The target was the UPF0122 protein CVU85_08850 from Bacillota, or possibly one domain of it. Its site was largely helical, with a hydrophobic stretch beside a more polar region around a loop.

Target sequence: MICGPLTKTAIYTACLKVKNMFDKTRLMNDLLDWYEELLTQHQREVMHMYYHDDYSLREIAEILNISHNAVFDIVKRVEKMLTAFEEKVGALDFYQKNQQMISDLNALNDARVHAIIDTFEKNTKGEKK

The starting design was a 75-residue minibinder with three helices.

Starting sequence: SPLFEYLAELIREHIRENGPERESVIRYVRHLIRRLRRMLEEVEIEGSGDVSEQDIRDIRAAIRFLEAILDRLEN

Co-folded model of the target and the binder:
Amino acid sequence: MICGPLTKTAIYTACLKVKNMFDKTRLMNDLLDWYEELLTQHQREVMHMYYHDDYSLREIAEILNISHNAVFDIVKRVEKMLTAFEEKVGALDFYQKNQQMISDLNALNDARVHAIIDTFEKNTKGEKK
Amino acid sequence: SPLFEYLAELIREHIRENGPERESVIRYVRHLIRRLRRMLEEVEIEGSGDVSEQDIRDIRAAIRFLEAILDRLEN
Repeated sequence: MICGPLTKTAIYTACLKVKNMFDKTRLMNDLLDWYEELLTQHQREVMHMYYHDDYSLREIAEILNISHNAVFDIVKRVEKMLTAFEEKVGALDFYQKNQQMISDLNALNDARVHAIIDTFEKNTKGEKK
Repeated sequence: SPLFEYLAELIREHIRENGPERESVIRYVRHLIRRLRRMLEEVEIEGSGDVSEQDIRDIRAAIRFLEAILDRLEN
């Protein structure tokens, strides 16, 4: 990636700030995929509009007929909840580590390894389509 | 600009992972634009101490860059 990790001279560039925002958006969407059923329907609706559909706080406030501050409070509260769920449960982290292991095993390019991985993924994903 | 190069790389990465279908790429570029616009709106309304006026100008330029890409894809 062109931005790379923070360096001594690049700490405040627009590129880094945009990258950090996109990384946070990706993280929050991943956490929603894992934990959204632990949220109320109202919290889920707000977070989908904000993180899936990229609606602004103002747009969400208008759609839901609530104040901008109420939307901001919901988003920030749910971000904290999702982070706390992951801190305690670690489902996303475990999934990511498993995916890295599967990738490393597939790189061995061994048909028996591939078959084992295929069986595992079918049993855990329920993949039919 | 590093920001333009970063955004262009994101688009190329999307194409590599999801295929080059025009409508898919258009939807992705639109999402990038919406995220950047939202970022600017939140900075202007709520104030972010770590986002400078130069950063704001750079992000606005990046939006124009993406809009030009979108125009080429739609025409």

Structures and outcomes alike were computed, so every verdict on binding came from prediction rather than measurement. Each step changed binder residues in the running best and was judged against it.

The first step, Arg34→Glu with Glu46→Asn in the second helix, was computed to be unfavorable. Arg34 had hydrogen-bonded to the target's Asp53 backbone, touched Tyr55 and paired with Glu59; glutamate held no lasting contact. Asn46 still met target Phe72, so the charge reversal seemed the likelier cause.

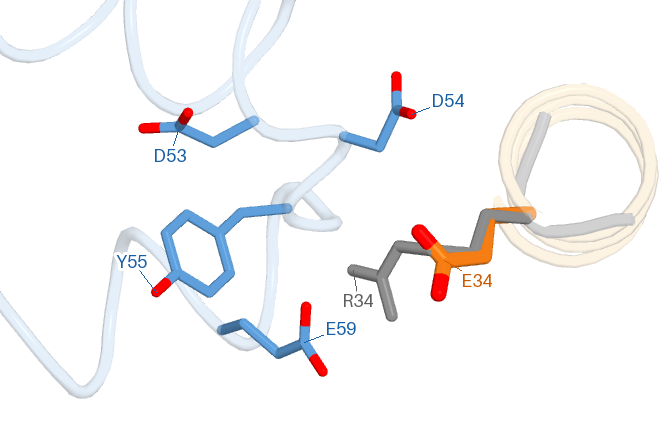
Arg34→Glu near target Asp53, Asp54, Tyr55 and Glu59, with the old side chain gray, the new one orange and target residues blue. Only one of the repeated predictions is pictured each time, with dashes for its possible hydrogen bonds; only those that persist from model to model count as bonds in the text.

Leu32→Met with Val43→Met, in the same helix, was computed to be favorable and became the running best. Met32 rested against target Phe22 as leucine had, while Met43 grazed target Lys17, where valine had made no stable contact. Flexible side chains may have fitted better, but neither change could be credited alone.

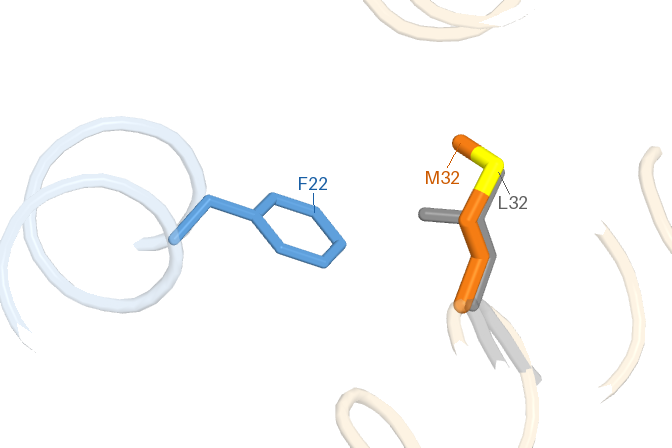
Leu32→Met beside target Phe22.

Next came Leu7→Ile in the first helix and Glu41→Lys in the second, together computed to be unfavorable. Isoleucine lost leucine's contact with target Phe22, and position 41 traded a salt bridge with target Arg58 for one with Glu59. Either difference could have mattered.

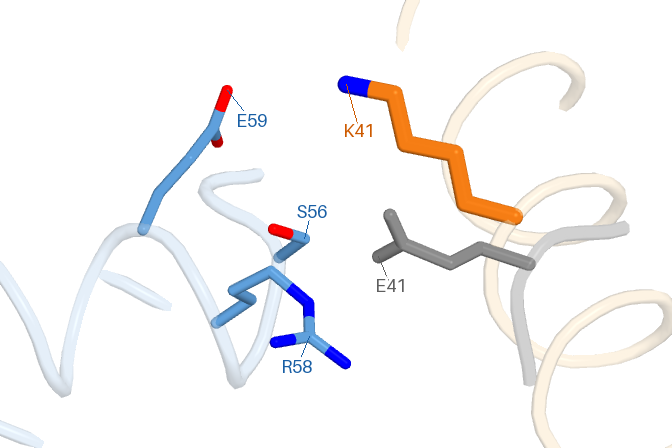
Glu41→Lys near target Ser56, Arg58 and Glu59.

Glu42→Arg, combined with Asp55→Trp in the third helix, was computed to be strongly unfavorable. Arg42 reached target Phe72 and Glu79, but gave up the hydrogen bond to Tyr50 and brought positive charge near Lys24. Trp55 stayed against target Ala14 and Lys17 without aspartate's bond to the Ala14 backbone. The new contacts apparently could not replace the lost polar ones.

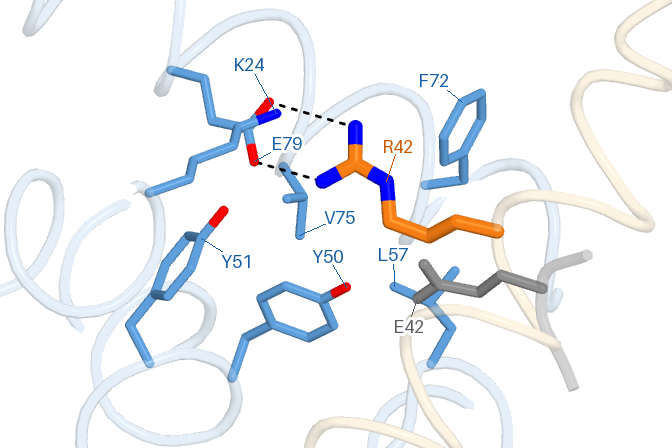
Glu42→Arg among target Lys24, Tyr50, Phe72 and Glu79.

For Arg34→Leu with Leu36→Lys, the computed effect was also very unfavorable, and the binder could not be placed reliably. Arg34 had lain against target Asp54, and Leu36 against Val18 and Phe22. Forcing a charge onto that hydrophobic patch was a plausible cause, though the changes were not separated.

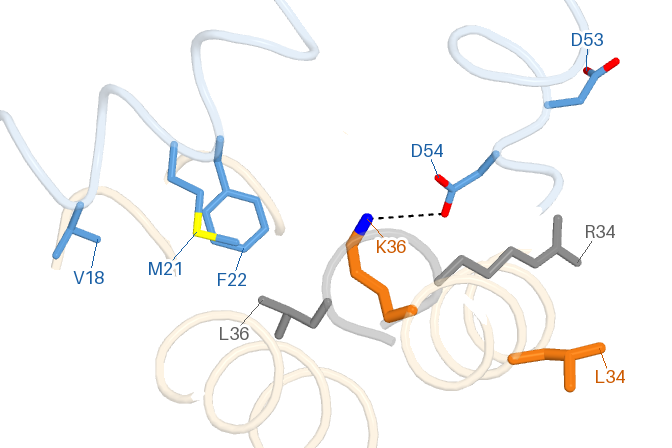
Leu36→Lys and Arg34→Leu with target Val18, Met21, Phe22, Asp53 and Asp54.

Arg38→Trp, in the second helix, was computed to be markedly unfavorable. Arginine had hydrogen-bonded to the backbones of target Tyr50 and Tyr55. Tryptophan touched Tyr50 and Ser56 but made neither bond, and the binder's Glu42 lost its own bond to Tyr50. A rigid ring probably suited this polar spot poorly.

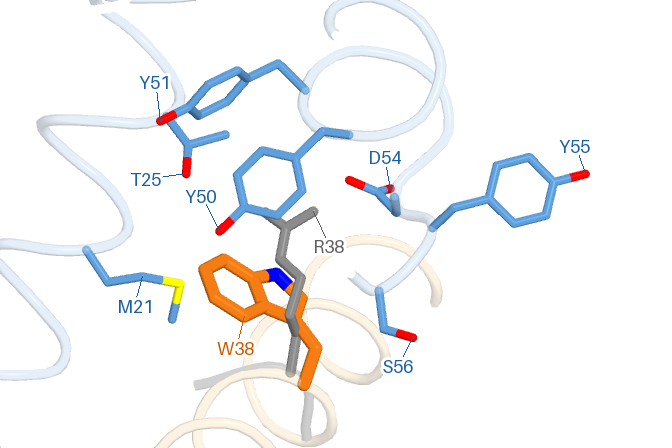
Arg38→Trp near target Tyr50, Asp54, Tyr55 and Ser56.

Asp58→Leu, in the third helix, was likewise computed to be highly unfavorable. Both side chains touched target Ala14, so the contacts offered no explanation.

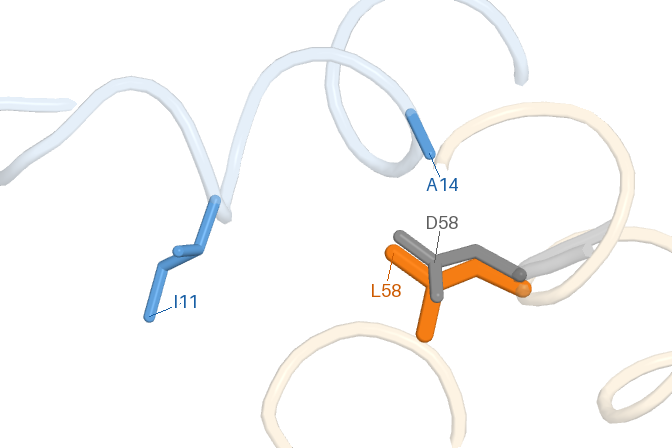
Asp58→Leu beside target Ile11 and Ala14.

The step Leu36→Ser was computed to be unfavorable by a wide margin. Leucine had nestled against target Val18 and Phe22, whereas serine only brushed Met21 and Phe22. This lone change suggested that the patch needed hydrophobic bulk, consistent with the earlier lysine result.

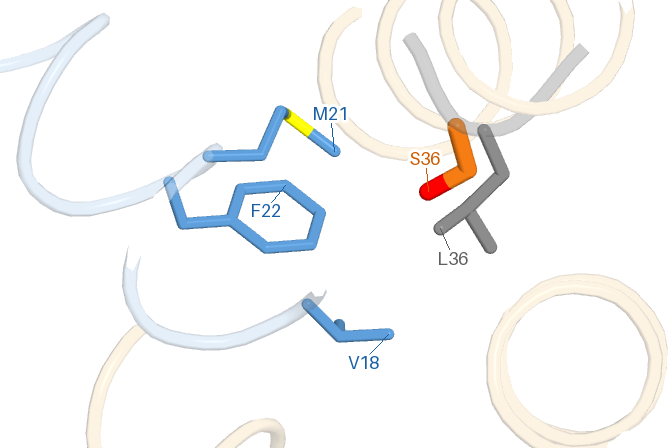
Leu36→Ser facing target Val18, Met21 and Phe22.

Glu5→Ile, in the first helix, was computed to be about neutral and was not kept. Glutamate's contact with target Ile2 disappeared, but the binder's Glu9 took it up, perhaps compensating.

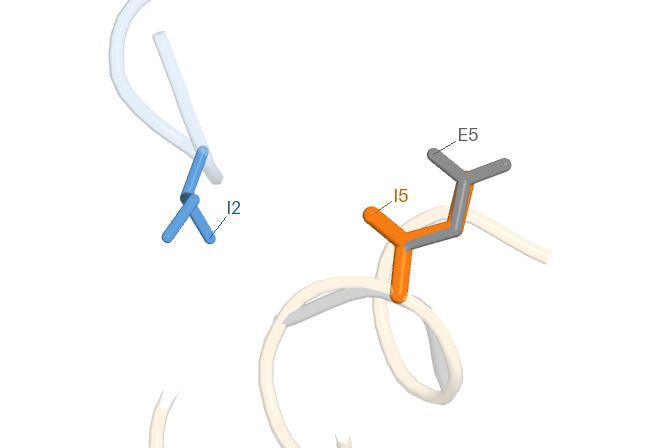
Glu5→Ile near target Ile2.

Arg35→Leu with Glu42→Asp also made little computed difference, leaving the running best in place. Leu35 kept arginine's contacts with target Met21, Phe22, Thr25 and Asp54 but lost the salt bridge to Asp54, which the binder's Arg38 picked up. Asp42 preserved the bond to target Tyr50 and added one to the Leu57 backbone. Gains and losses may have cancelled.

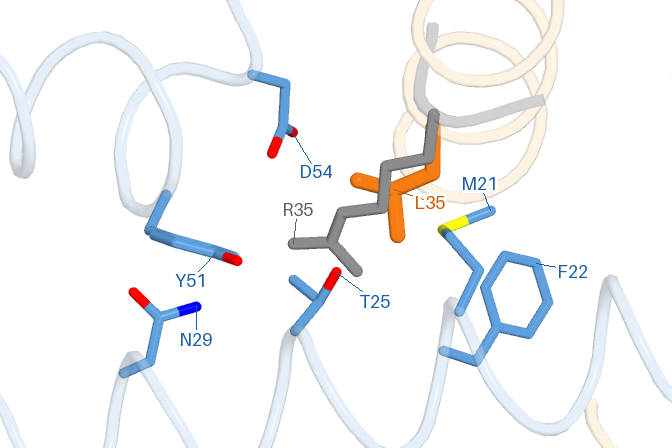
Arg35→Leu among target Met21, Phe22, Thr25 and Asp54.

Arg38→Gln was computed to be favorable and was carried forward. Glutamine retained the hydrogen bonds to the target's Tyr50 and Tyr55 backbones while withdrawing from Asp54 and Ser56. The binder's Arg35 gained bonds to target Thr25 and the Tyr50 backbone. Set beside tryptophan, this suggested that position 38 needed backbone hydrogen bonding, achievable without charge or bulk.

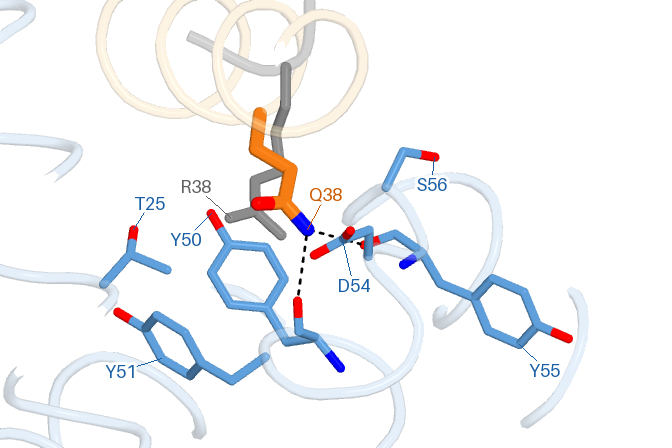
Arg38→Gln near target Thr25, Tyr50, Asp54 and Tyr55.

Together, Arg34→Gln and Arg35→Glu were computed to be strongly unfavorable. Gln34 still touched target Asp54, but lost the bond to its backbone and the salt bridge with Glu59. Glu35 gave up the bonds to target Thr25 and Tyr50 and faced Asp54 with a like charge in place of a salt bridge. This acidic region probably disfavored the shift toward negative charge.

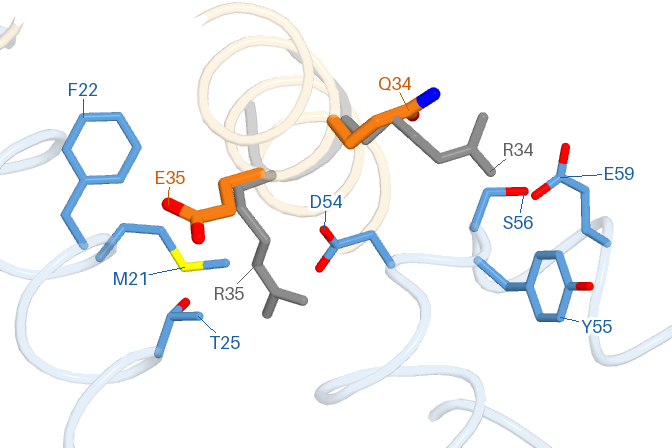
Arg35→Glu and Arg34→Gln near target Phe22, Thr25, Asp54 and Glu59.

Met32→Tyr was computed to be unfavorable. Tyrosine still met target Phe22, and the binder's Tyr6 and Leu7 regained contact with that ring, but its Leu36 slipped away from target Met21. The larger side chain may have disturbed the neighboring fit.

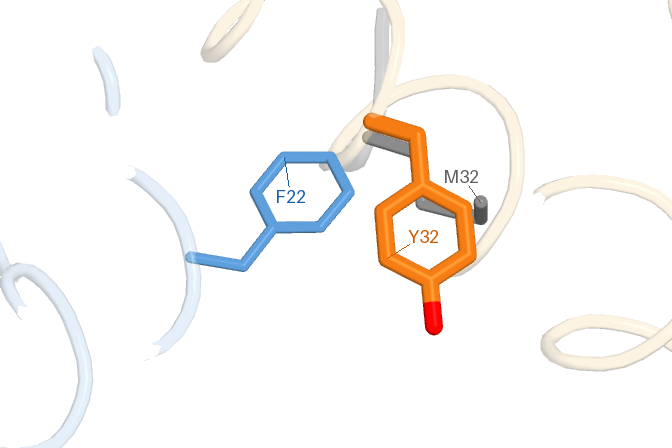
Met32→Tyr beside target Phe22.

With Glu46→Val, in the second helix, the computed outcome was essentially unchanged, and glutamate stayed. Valine touched target Phe22's distant counterpart, Phe72, just as glutamate had, suggesting that this contact did not need a charge.

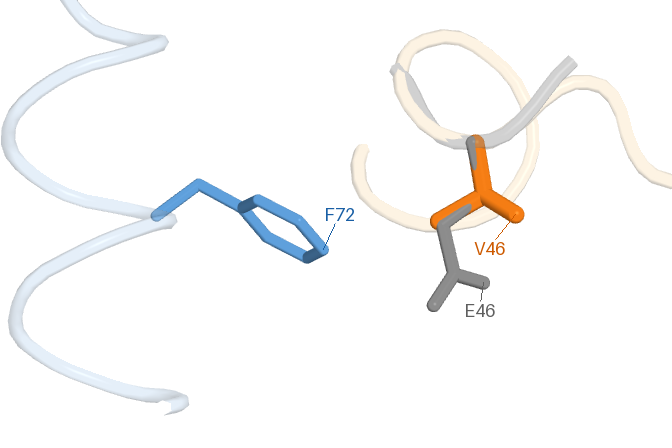
Glu46→Val beside target Phe72.

Pro2→Val, at the start of the first helix, was computed to be roughly neutral and was set aside. Contacts moved from target Ile11 and Tyr12 to Ile2 and Cys15, apparently an even exchange of hydrophobic neighbors.

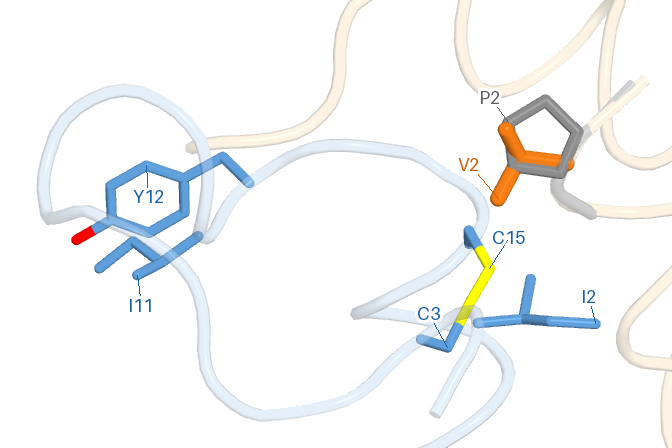
Pro2→Val among target Ile2, Ile11, Tyr12 and Cys15.

Glu46→Asp brought no real computed change and was not adopted. The shorter acid still reached target Phe72, and although the binder's Tyr6 lost touch with target Cys3, position 46 again looked tolerant.

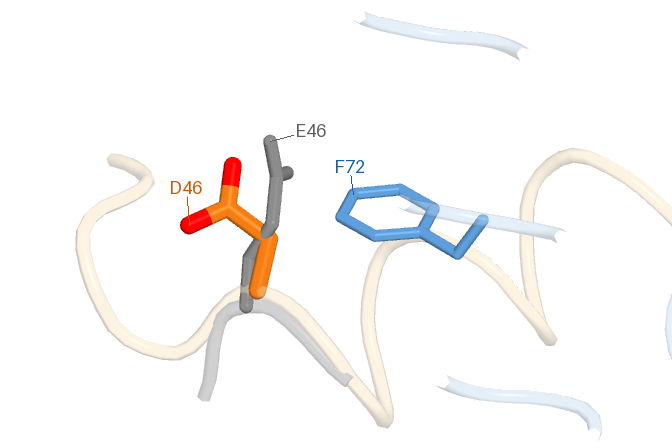
Glu46→Asp beside target Phe72.

The overall best design thus carried Leu32→Met, Val43→Met and Arg38→Gln. It was computed to be far more favorable than the start, with a confidently predicted interface.

Final sequence: SPLFEYLAELIREHIRENGPERESVIRYVRHMIRRLRQMLEEMEIEGSGDVSEQDIRDIRAAIRFLEAILDRLEN

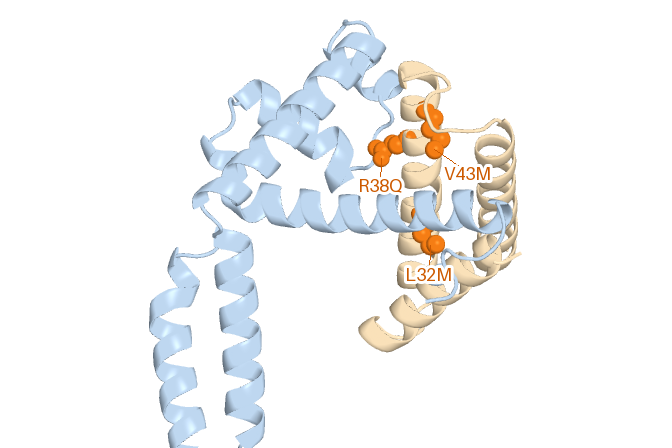
The whole final complex, with the target pale blue, the binder pale orange and side chains differing from the start as orange spheres.

For this target, the predictions favored hydrophobic cover over Val18, Met21 and Phe22, supplied by the binder's Leu3, Leu10, Met32, Leu36 and Met39. They favored keeping leucine at binder position 36 and, as a pair, methionines at 32 and 43.

In the polar region, they favored glutamine at binder position 38 for the target's Tyr50 and Tyr55 backbones, and an acid at 42 for Tyr50. Arginines at 34 and 35 suited target Glu59 and Asp54, although that evidence came from paired changes and leucine at 35 was tolerated alongside Asp42. The binder's Asp55 and Asp58, near target Ala14, appeared worth keeping, while positions 2, 5 and 46 accepted the single substitutions tried.

The predictions argued against a small polar or charged residue at binder position 36, tyrosine at 32, tryptophan at 38, leucine at 58, and negative charge facing the target's Asp54 and Glu59.